The starting design was an antibody Fv modelled against a transposase from Acetobacteraceae, sitting across the target's helices and the loops beside them.

Target: MGHNYAKPLTSGQKMERLLGRIPPSWHVVMERLAGDAMWRALAHAPGQNGAWSDPHPDPADALEDSWRRNRTVAV

Starting design: VH: QVQLVQSGAEVKKPGASVKVSCKASGYTFTDYNIEWVRQAPRQGLEWMGEINPNNGGTRLNQKFKDRVTMTRDTSTSTVYMELSSLRSEDTAVYYCARARGTGAIDYWGQGTLVTVSS VL: DIVMTQTPLSLSVTPGQPASISCRSSQSFVGNDTLLWLYWYLHKPGQPPQLLIYEVSNRASGVPDRFSGSGSGTDFTLKISRVEAEDVGVYYCMQDDLPSITFGGGTKVEIK

This is the structural model for those sequences.
């Protein structure tokens, strides 16, 4: 086990934490891109278009990417 | 290549306002949020807020909420931070920086020194 | 807001010796989770800050493997296994999970 080093979260563990942060009213779409094992996500508030994530090999990173772009909305 | 180029140094009197600009290039301006971070002399980094250039939305440090306004102009790929009611403790270098989607701040402007002196 | 407390305020290190920097958050996450979005930056004189570690323990691209991050709960650590002259600067932890971004107060690392 090493010293104080924390092990990285699994993709599933990270996804679960993200879904706990994202408001349940938000729309969430996960898209697997054909041919290169990459993911995009779109997570946005109702009534907002929102930005898609960049492509990511890890679907949890794609979801985080979109959530962070879209959580700052105009009032 | 990604660049954030800030406006030049400013000298202000207490009670005045300052507006710092940050022009982005080398990427799609509306795709990434911009953070504003300052550093007073011999002090640490302090986050002031962020702007979503796509929609103009902001997320502000409550310490500055009543005194800071962040705006953008998509036609010039420029964000602005305006700090009002300046005090001597607002003397600092002000940075704009790009946030990538996974929360890391990956590119920083060169910094803008704002000096507030009576 | 979460307060991030760094210790020590400064380190003076003989080249080749290890260094360890602590960062403590004032609150745990809802549900007793470890803070996931914990980052380490190095601010070298005359340069903008640079990212070293993201998500507690992942080295950013181009960062030497002598840098490592760890932590759980509210306690986080950056270790430099062998300090080199180019490692001089001020190290900051940063969190971005609760309503605002907060930086630690910084730890100045010098060569003695």
């Amino acid at each position: 086990m090493g010293h104080n080093y924390a092990k990285p979260l699994t993709s599933g563990q990270k996804m679960e934490r993200l879904l706990g942060r994202i408001p349940p009213s938000w729309h969430v779409v996960m898209e697997r891109l054909a041919g290169d094992a990459m993911w995009r996500a779109l997570a946005h508030a109702p009534g907002q278009n929102g930005a898609w994530s960049d492509p990511h090999p890890d679907p949890a990173d794609a979801l985080e990417d979109s959530w962070r772009r879209n959580r700052t909305v105009a009032v | 290549q990604v660049q954030l180029v800030q406006s030049g140094a400013e000298v202000k009197k207490p009670g005045a306002s300052v507006k710092v600009s940050c022009k982005a290039s080398g990427y799609t301006f509306t795709d990434y949020n911009i953070e504003w971070v300052r550093q007073a002399p011999r002090q640490g980094l302090e986050w002031m807020g962020e702007i979503n250039p796509n929609n103009g939305g902001t997320r502000l440090n409550q310490k500055f909420k009543d005194r800071v306004t962040m705006t953008r102009d998509t036609s010039t790929s420029t964000v602005y931070m305006e700090l009002s009611s300046l005090r001597s403790e607002d003397t600092a270098v002000y940075y704009c920086a790009r946030a990538r989607g996974t929360g890391a701040i990956d590119y920083w402007g060169q910094g803008t020194l704002v000096t507030v002196s009576s | 807001d979460i307060v991030m407390t760094q210790t020590p305020l400064s380190l003076s290190v003989t080249p080749g010796q290890p260094a360890s920097i602590s960062c403590r958050s004032s609150q745990s996450f809802v549900g007793n989770d470890t803070l996931l979005w914990l980052y380490w930056y190095l601010h070298k004189p005359g340069q903008p800050p640079q990212l070293l570690i993201y998500e507690v323990s992942n080295r950013a691209s181009g960062v030497p493997d002598r840098f490592s991050g760890s932590g759980s709960g509210t306690d986080f650590t950056l270790k430099i296994s062998r300090v080199e002259a180019e490692d001089v600067g001020v190290y900051y932890c940063m969190q971005d999970d609760l309503p605002s971004i907060t930086f630690g107060g910084g730890t100045k690392v010098e060569i003695k």

Numbering is sequential along each chain. Binder residues are marked heavy or light, and all others belong to the target. Every structure and binding outcome here was estimated by computation, and none was measured.

Heavy CDR-H1 and CDR-H2 hydrogen bonded to target Asp54, Arg68, Arg69 and Thr72. Light Trp37 lay against Leu18, Glu64, Trp67 and Arg68. Light Asp96 formed salt bridges with Arg68 and Arg71, and light Asp97 with Arg21. Each round mutated the parent, meaning the best design so far.

Round 1 combined heavy G101P with light L36I/S57G. Heavy Gly101 had grazed target Glu64, Asp65 and Arg68, light Leu36 had rested on Leu9 and Lys14, and light Ser57 had brushed Ala6 and Pro8. Predicted binding deteriorated after these mutations. No reliable pose emerged, so the contacts could not explain the loss, and the parent stayed.

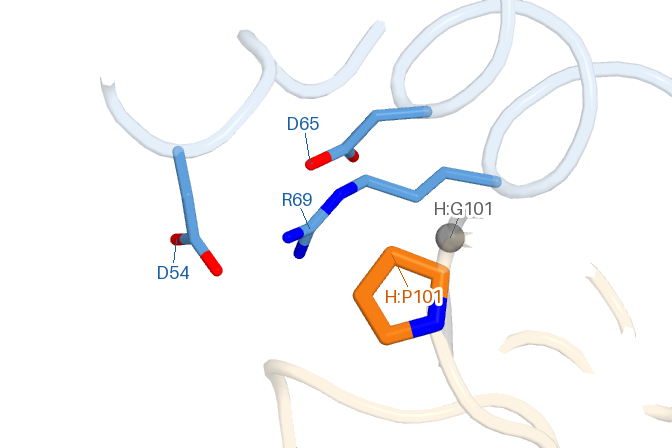
Heavy G101P near target Asp54, Asp65 and Arg69, with the old side chain gray, the new one orange and target residues blue. Here and below, any dashes link polar atoms that lie close in one sampled model; only those that persist from model to model count as bonds in the text.

Round 2 tried heavy E50K/G57F in CDR-H2. Heavy Glu50 had hydrogen bonded to target Thr72, and heavy Gly57 had skimmed Thr72, Val73 and Ala74. The pair amounted to a large downgrade in modelled binding and was dropped. The variant could not be placed with confidence, though a new positive charge near target Arg71 may have been unfavorable.

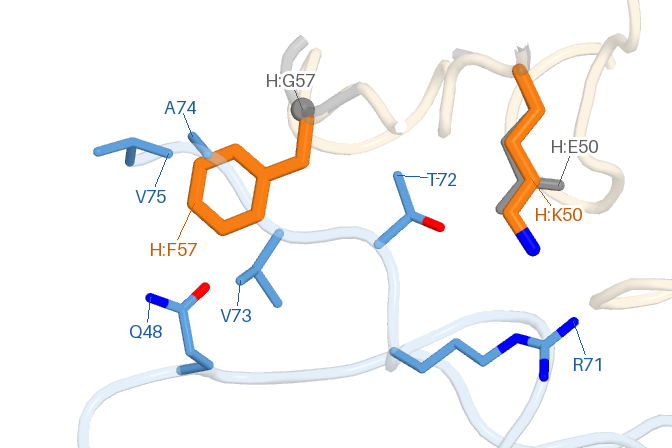
Heavy E50K/G57F laid onto the parent's pose, near target Gln48 and Arg71 through Val75.

Round 3 made heavy D31F and light T34G/L36N. The backbones of heavy Asp31 and light Thr34 had hydrogen bonded to target Arg69 and Arg17 respectively, while light Leu36 met Leu9 and Lys14. As far as predicted binding went, the set was highly detrimental and was discarded. Its pose was uncertain. A looser, less hydrophobic CDR-L1 was one possible cause.

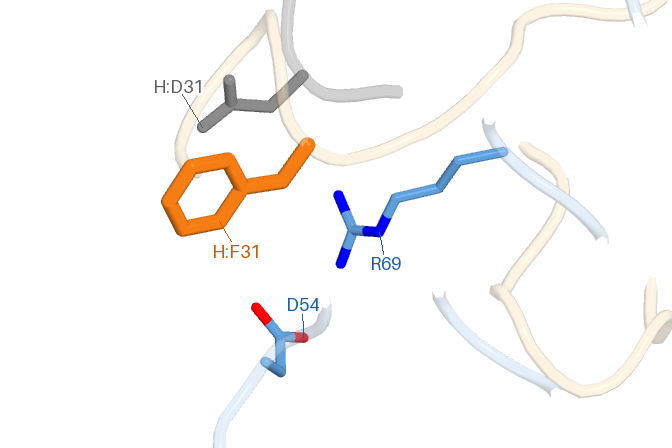
Heavy D31F beside target Asp54 and Arg69.

Round 4 paired heavy G101Q with light D96G. Heavy Gly101 had only fringed the target helix, whereas light Asp96 had paired with Arg68 and Arg71. In this binder, the mutations sharply reduced computed binding and were not kept. There was no dependable pose, but removing the carboxylate that served those arginines was a plausible cost.

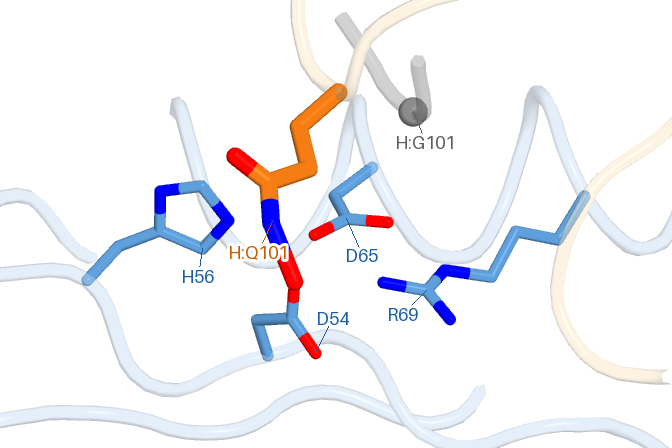
Heavy G101Q with target Asp54, His56, Asp65 and Arg69.

Round 5 introduced heavy E50I and light F29I. Heavy Glu50 had bonded to target Thr72, and light Phe29 had just reached Arg21. The variant was expected to bind far more weakly than the parent, which was retained. Its placement was unresolved. Isoleucine's inability to replace the glutamate's hydrogen bond may have contributed.

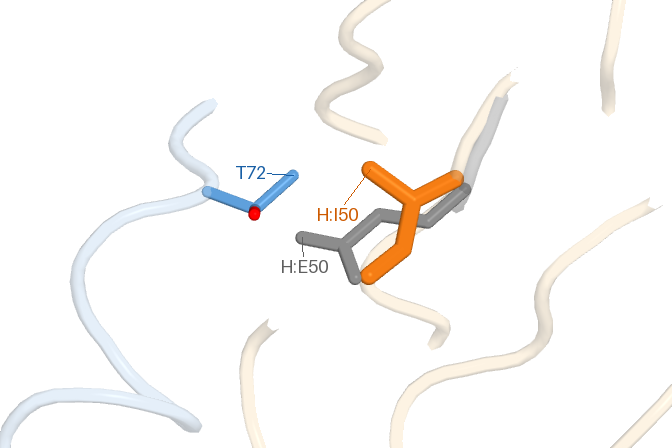
Heavy E50I overlaid on the parent's pose beside target Thr72.

Round 6 tested heavy G57Y with light E55N. Heavy Gly57 had lain loosely along target Thr72 to Ala74. Light Glu55 had formed a salt bridge with Lys14, close to the like charges of Asp61 and Glu64. Modelled binding of the target worsened, and the parent stood. Without a trustworthy pose the cause was unclear, although losing the salt bridge may have outweighed any relief from repulsion.

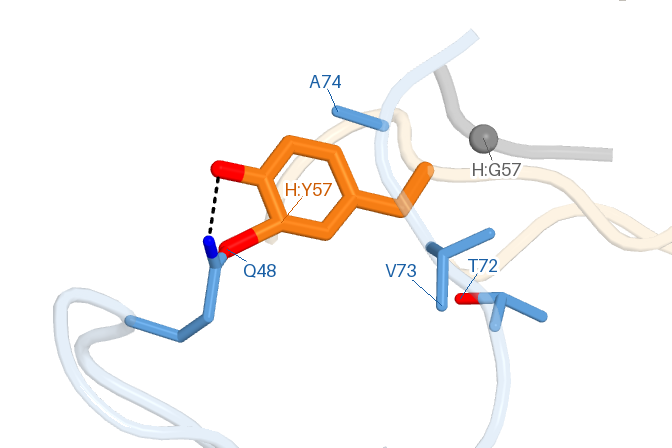
Heavy G57Y near target Gln48, Thr72, Val73 and Ala74.

Round 7 altered CDR-L1 with light F29L/T34S/L36I. Light Phe29 had grazed target Arg21, light Thr34 had bonded through its backbone to Arg17, and light Leu36 had leaned on Leu9 and Lys14. The set was best thought of as neutral for predicted binding and was not adopted. Light Leu29 held no steady contact, light Ser34 brushed Leu9 and Arg17, and light Ile36 brushed Tyr5. New packing elsewhere, of heavy Tyr32 on Arg69 and light Leu35 on Leu18, perhaps offset the losses.

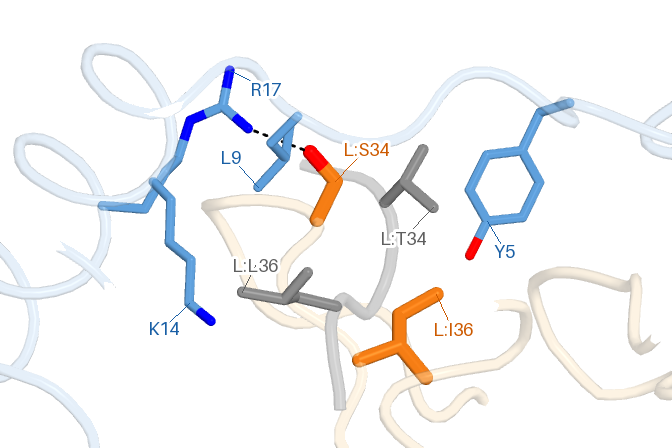
Light T34S/L36I among target Tyr5, Leu9, Lys14 and Arg17.

Round 8 joined heavy G101Y/T102P to light F29S. Both CDR-H3 residues had made glancing contact with target Glu64, Asp65 and Arg68, heavy Thr102 also with His56 and Asp61, and light Phe29 with Arg21. For computed binding, the combination was beneficial, and it became the parent.

Heavy Tyr101 packed against His56, Asp61, Glu64 and Asp65 and hydrogen bonded to Lys14 and Asp61. Light Ser29 hydrogen bonded to Arg17 and Arg21, while heavy Pro102 had no lasting contact. A ring filling the space beside the helix, and hydroxyls suited to charged neighbors, probably outweighed the hydrogen bonds lost to Asp54 and Thr72. No single mutation could be credited.

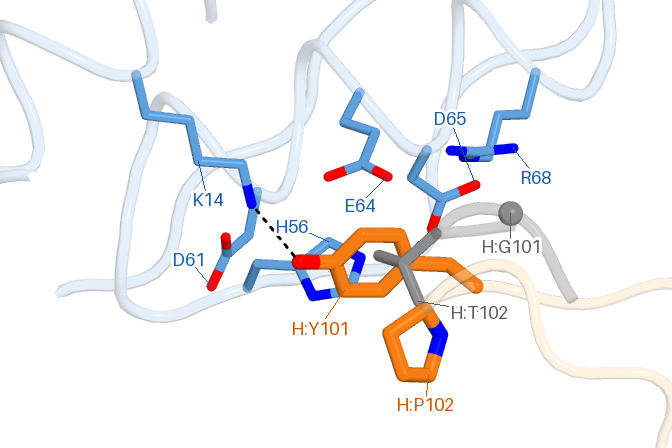
Heavy G101Y/T102P with target Lys14, His56, Asp61, Glu64, Asp65 and Arg68.

Round 9 made heavy E50D/R59Y. In the new parent, heavy Glu50 had rested on target Thr72, and heavy Arg59 on Arg71 despite their shared charge. In this background, the pair greatly reduced predicted binding and was dropped. No convincing pose was found. The shorter acid may have fallen short of Thr72, or the replaced arginine's packing may have mattered more than its repulsion.

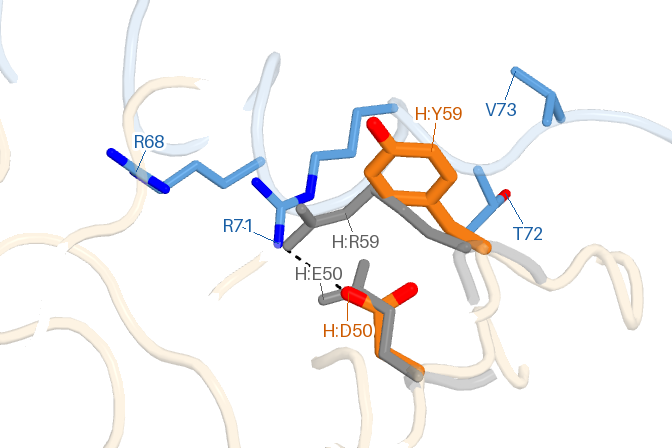
Heavy E50D/R59Y near target Arg68, Arg71, Thr72 and Val73.

Round 10 tried heavy G57Y/G103Y. Heavy Gly57 had still only skimmed target Thr72 to Ala74, and heavy Gly103 had lacked any steady contact. The variant was expected to bind more strongly than the parent and replaced it.

Heavy Tyr57 lay against Gln48, Thr72, Val73 and Ala74 and hydrogen bonded to the Asn49 backbone, bridging separate target loops. Heavy Tyr32 regained its bond to Asp54, although light Ser29 lost its bond to Arg17. The bridge was the likelier source of the gain, since heavy Tyr103 made no stable contact, but an indirect effect remained possible. Heavy G57Y had also appeared in round 6, so that loss presumably reflected its partner mutation or the different parent.

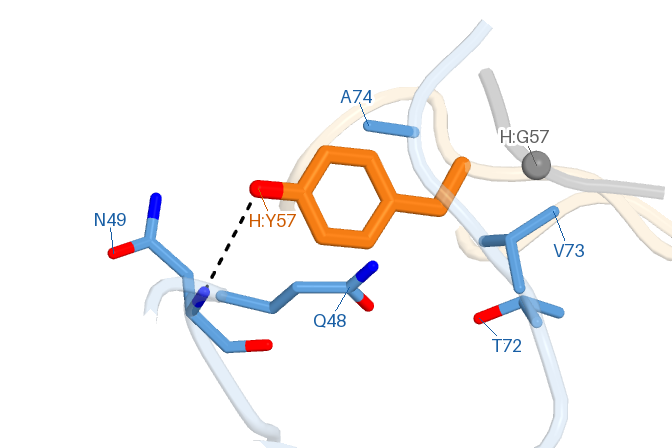
Heavy G57Y among target Gln48, Asn49, Thr72, Val73 and Ala74.

Round 11 combined heavy N54Y with light N32K/L35F. Heavy Asn54 had scarcely reached target Gly50, light Leu35 had grazed Arg17, and light Asn32 had lacked a regular partner. Predicted binding improved, and all three mutations were carried forward.

Light Phe35 nestled against His3, Tyr5, Leu9 and Arg17, heavy Tyr54 covered Gly50 and Ala51, and light Lys32 found no steady partner. Heavy Asn52 and heavy Asn55 gained hydrogen bonds to Asn70 and the Asn49 backbone respectively, while heavy Tyr101 lost its bond to Lys14. Broader aromatic packing against the target's loops probably helped.

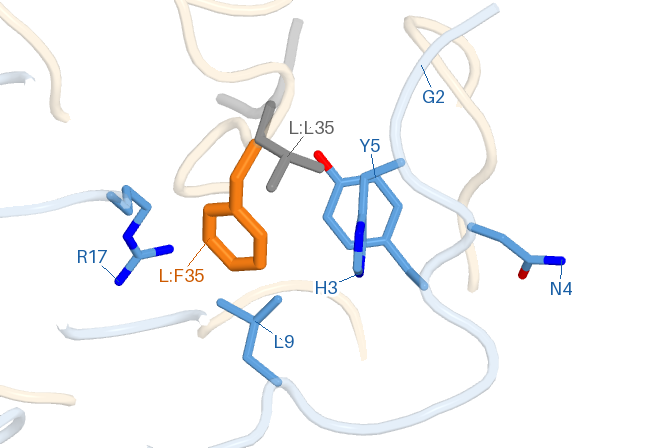
Light L35F with target His3, Tyr5, Leu9 and Arg17.

Round 12 tested heavy R100N/Y101K with light G31Y. Heavy Arg100 had formed a salt bridge with target Asp54, heavy Tyr101 had packed along the helix and bonded to Asp61 and Glu64, and light Gly31 had brushed Arg21. The set represented a major downgrade in modelled binding and was rejected. Its pose was unreliable, but the result suggested that a lysine facing the acidic patch could not make up for the lost ring and salt bridge.

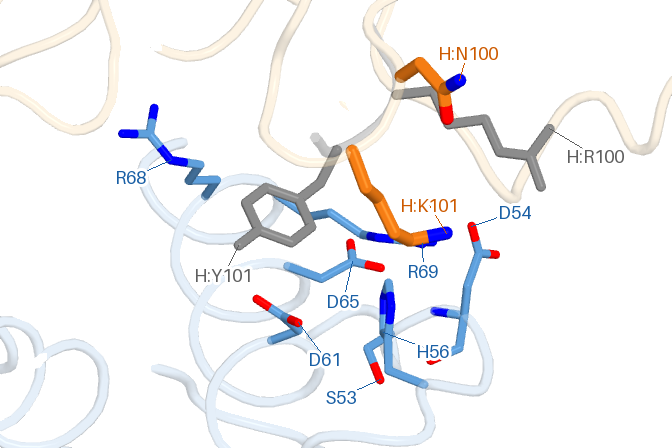
Heavy R100N/Y101K superimposed on the parent's pose, near target Asp54, His56, Asp61 and Asp65.

Round 13 made heavy Y54N/T58M and light W37F. Heavy Tyr54 had covered target Gly50 and Ala51, and heavy Thr58 had bonded backbone to backbone with Val73. Light Trp37 had sat among Arg17, Arg21, Glu64, Trp67 and Arg68, hydrogen bonding to Glu64. As far as predicted binding went, the set was about neutral, and the parent stayed.

Heavy Asn54 had no steady contact, and light Phe37 kept only its packing with Arg17, Glu64 and Arg68. Heavy Met58 preserved the backbone bond and reached Val75, which may have helped compensate.

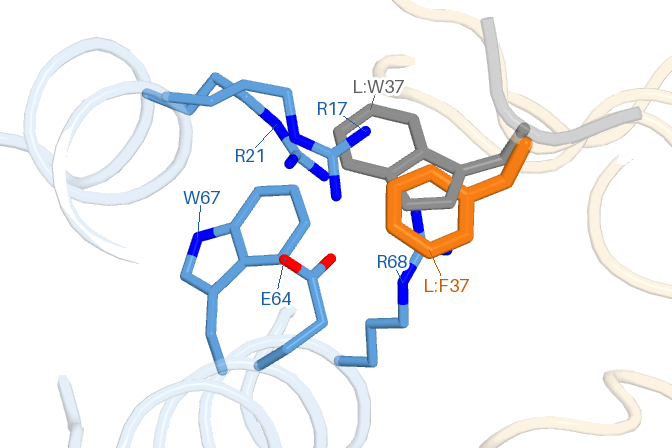
Light W37F among target Arg17, Arg21, Glu64, Trp67 and Arg68.

Round 14 paired heavy R59V with light D96E. Heavy Arg59 had lain against target Arg71 and Thr72, and light Asp96 had bridged Arg68 and Arg71. In this binder, the mutations severely reduced computed binding and were discarded. The pose shifted: light Glu96 paired only with Arg68, heavy Val59 hardly reached Thr72, and heavy Glu50 left Thr72 for a salt bridge with Arg71. Because light D96E preserved charge, side-chain length may have mattered, alongside the packing lost through heavy R59V.

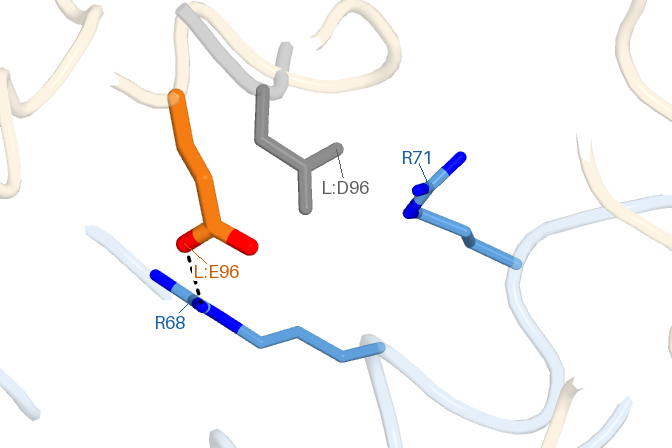
Light D96E beside target Arg68 and Arg71.

Round 15 tried heavy E50H/T58I/Y101N. Heavy Glu50 had touched target Thr72, heavy Thr58 had bonded to the Val73 backbone, and heavy Tyr101 had spanned His56, Asp61, Glu64 and Asp65. The variant was expected to bind much more weakly than the parent and was not kept. It could not be placed reliably. Losing the ring, the glutamate or both was a plausible cause.

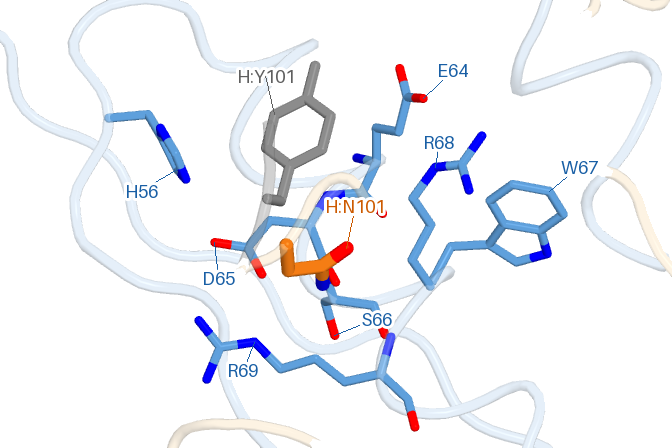
Heavy Y101N laid onto the parent's pose, near target His56 and Glu64 through Arg69.

The best design overall came from round 11 and carried heavy N54Y/G57Y/G101Y/T102P/G103Y and light F29S/N32K/L35F. It was predicted to bind far better than the start, with a confidently modelled interface.

Final design: VH: QVQLVQSGAEVKKPGASVKVSCKASGYTFTDYNIEWVRQAPRQGLEWMGEINPYNGYTRLNQKFKDRVTMTRDTSTSTVYMELSSLRSEDTAVYYCARARYPYAIDYWGQGTLVTVSS VL: DIVMTQTPLSLSVTPGQPASISCRSSQSSVGKDTFLWLYWYLHKPGQPPQLLIYEVSNRASGVPDRFSGSGSGTDFTLKISRVEAEDVGVYYCMQDDLPSITFGGGTKVEIK

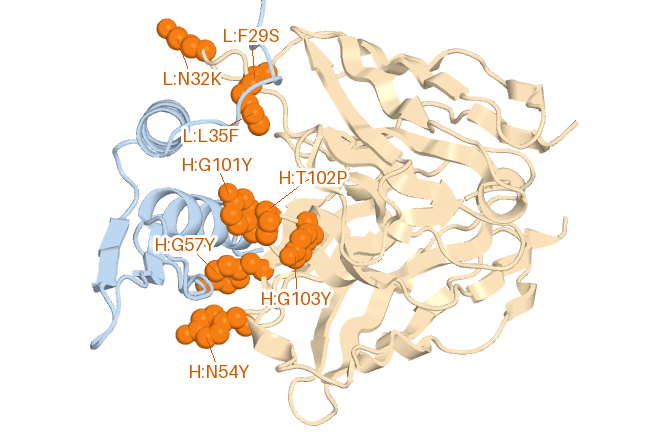
The whole final complex, with the target pale blue, the binder pale orange and side chains that differ from the start as orange spheres.

Against this target, the predictions favored aromatic side chains at several spots where contact had been slight: tyrosine at heavy 101 on the acidic helix face, tyrosine at heavy 57 between the Gln48 and Thr72 loops, and phenylalanine at light 35 by the target's N-terminal segment. Each arrived with other mutations, so their individual shares remained unknown. The favored design also met the target's arginines with light Ser29, light Asp96 and light Asp97, and met Asp54 with heavy Arg100. Light 37 held a ring against Glu64 and Arg68, though phenylalanine there and the loss of heavy Tyr54 were tolerated alongside heavy T58M.

The predictions argued against replacing heavy Glu50, heavy Arg59 or light Asp96, even by swapping one acid for another, and against trading heavy Tyr101 for lysine or asparagine. Every variant containing such a change, always in company with others, was predicted to bind far worse.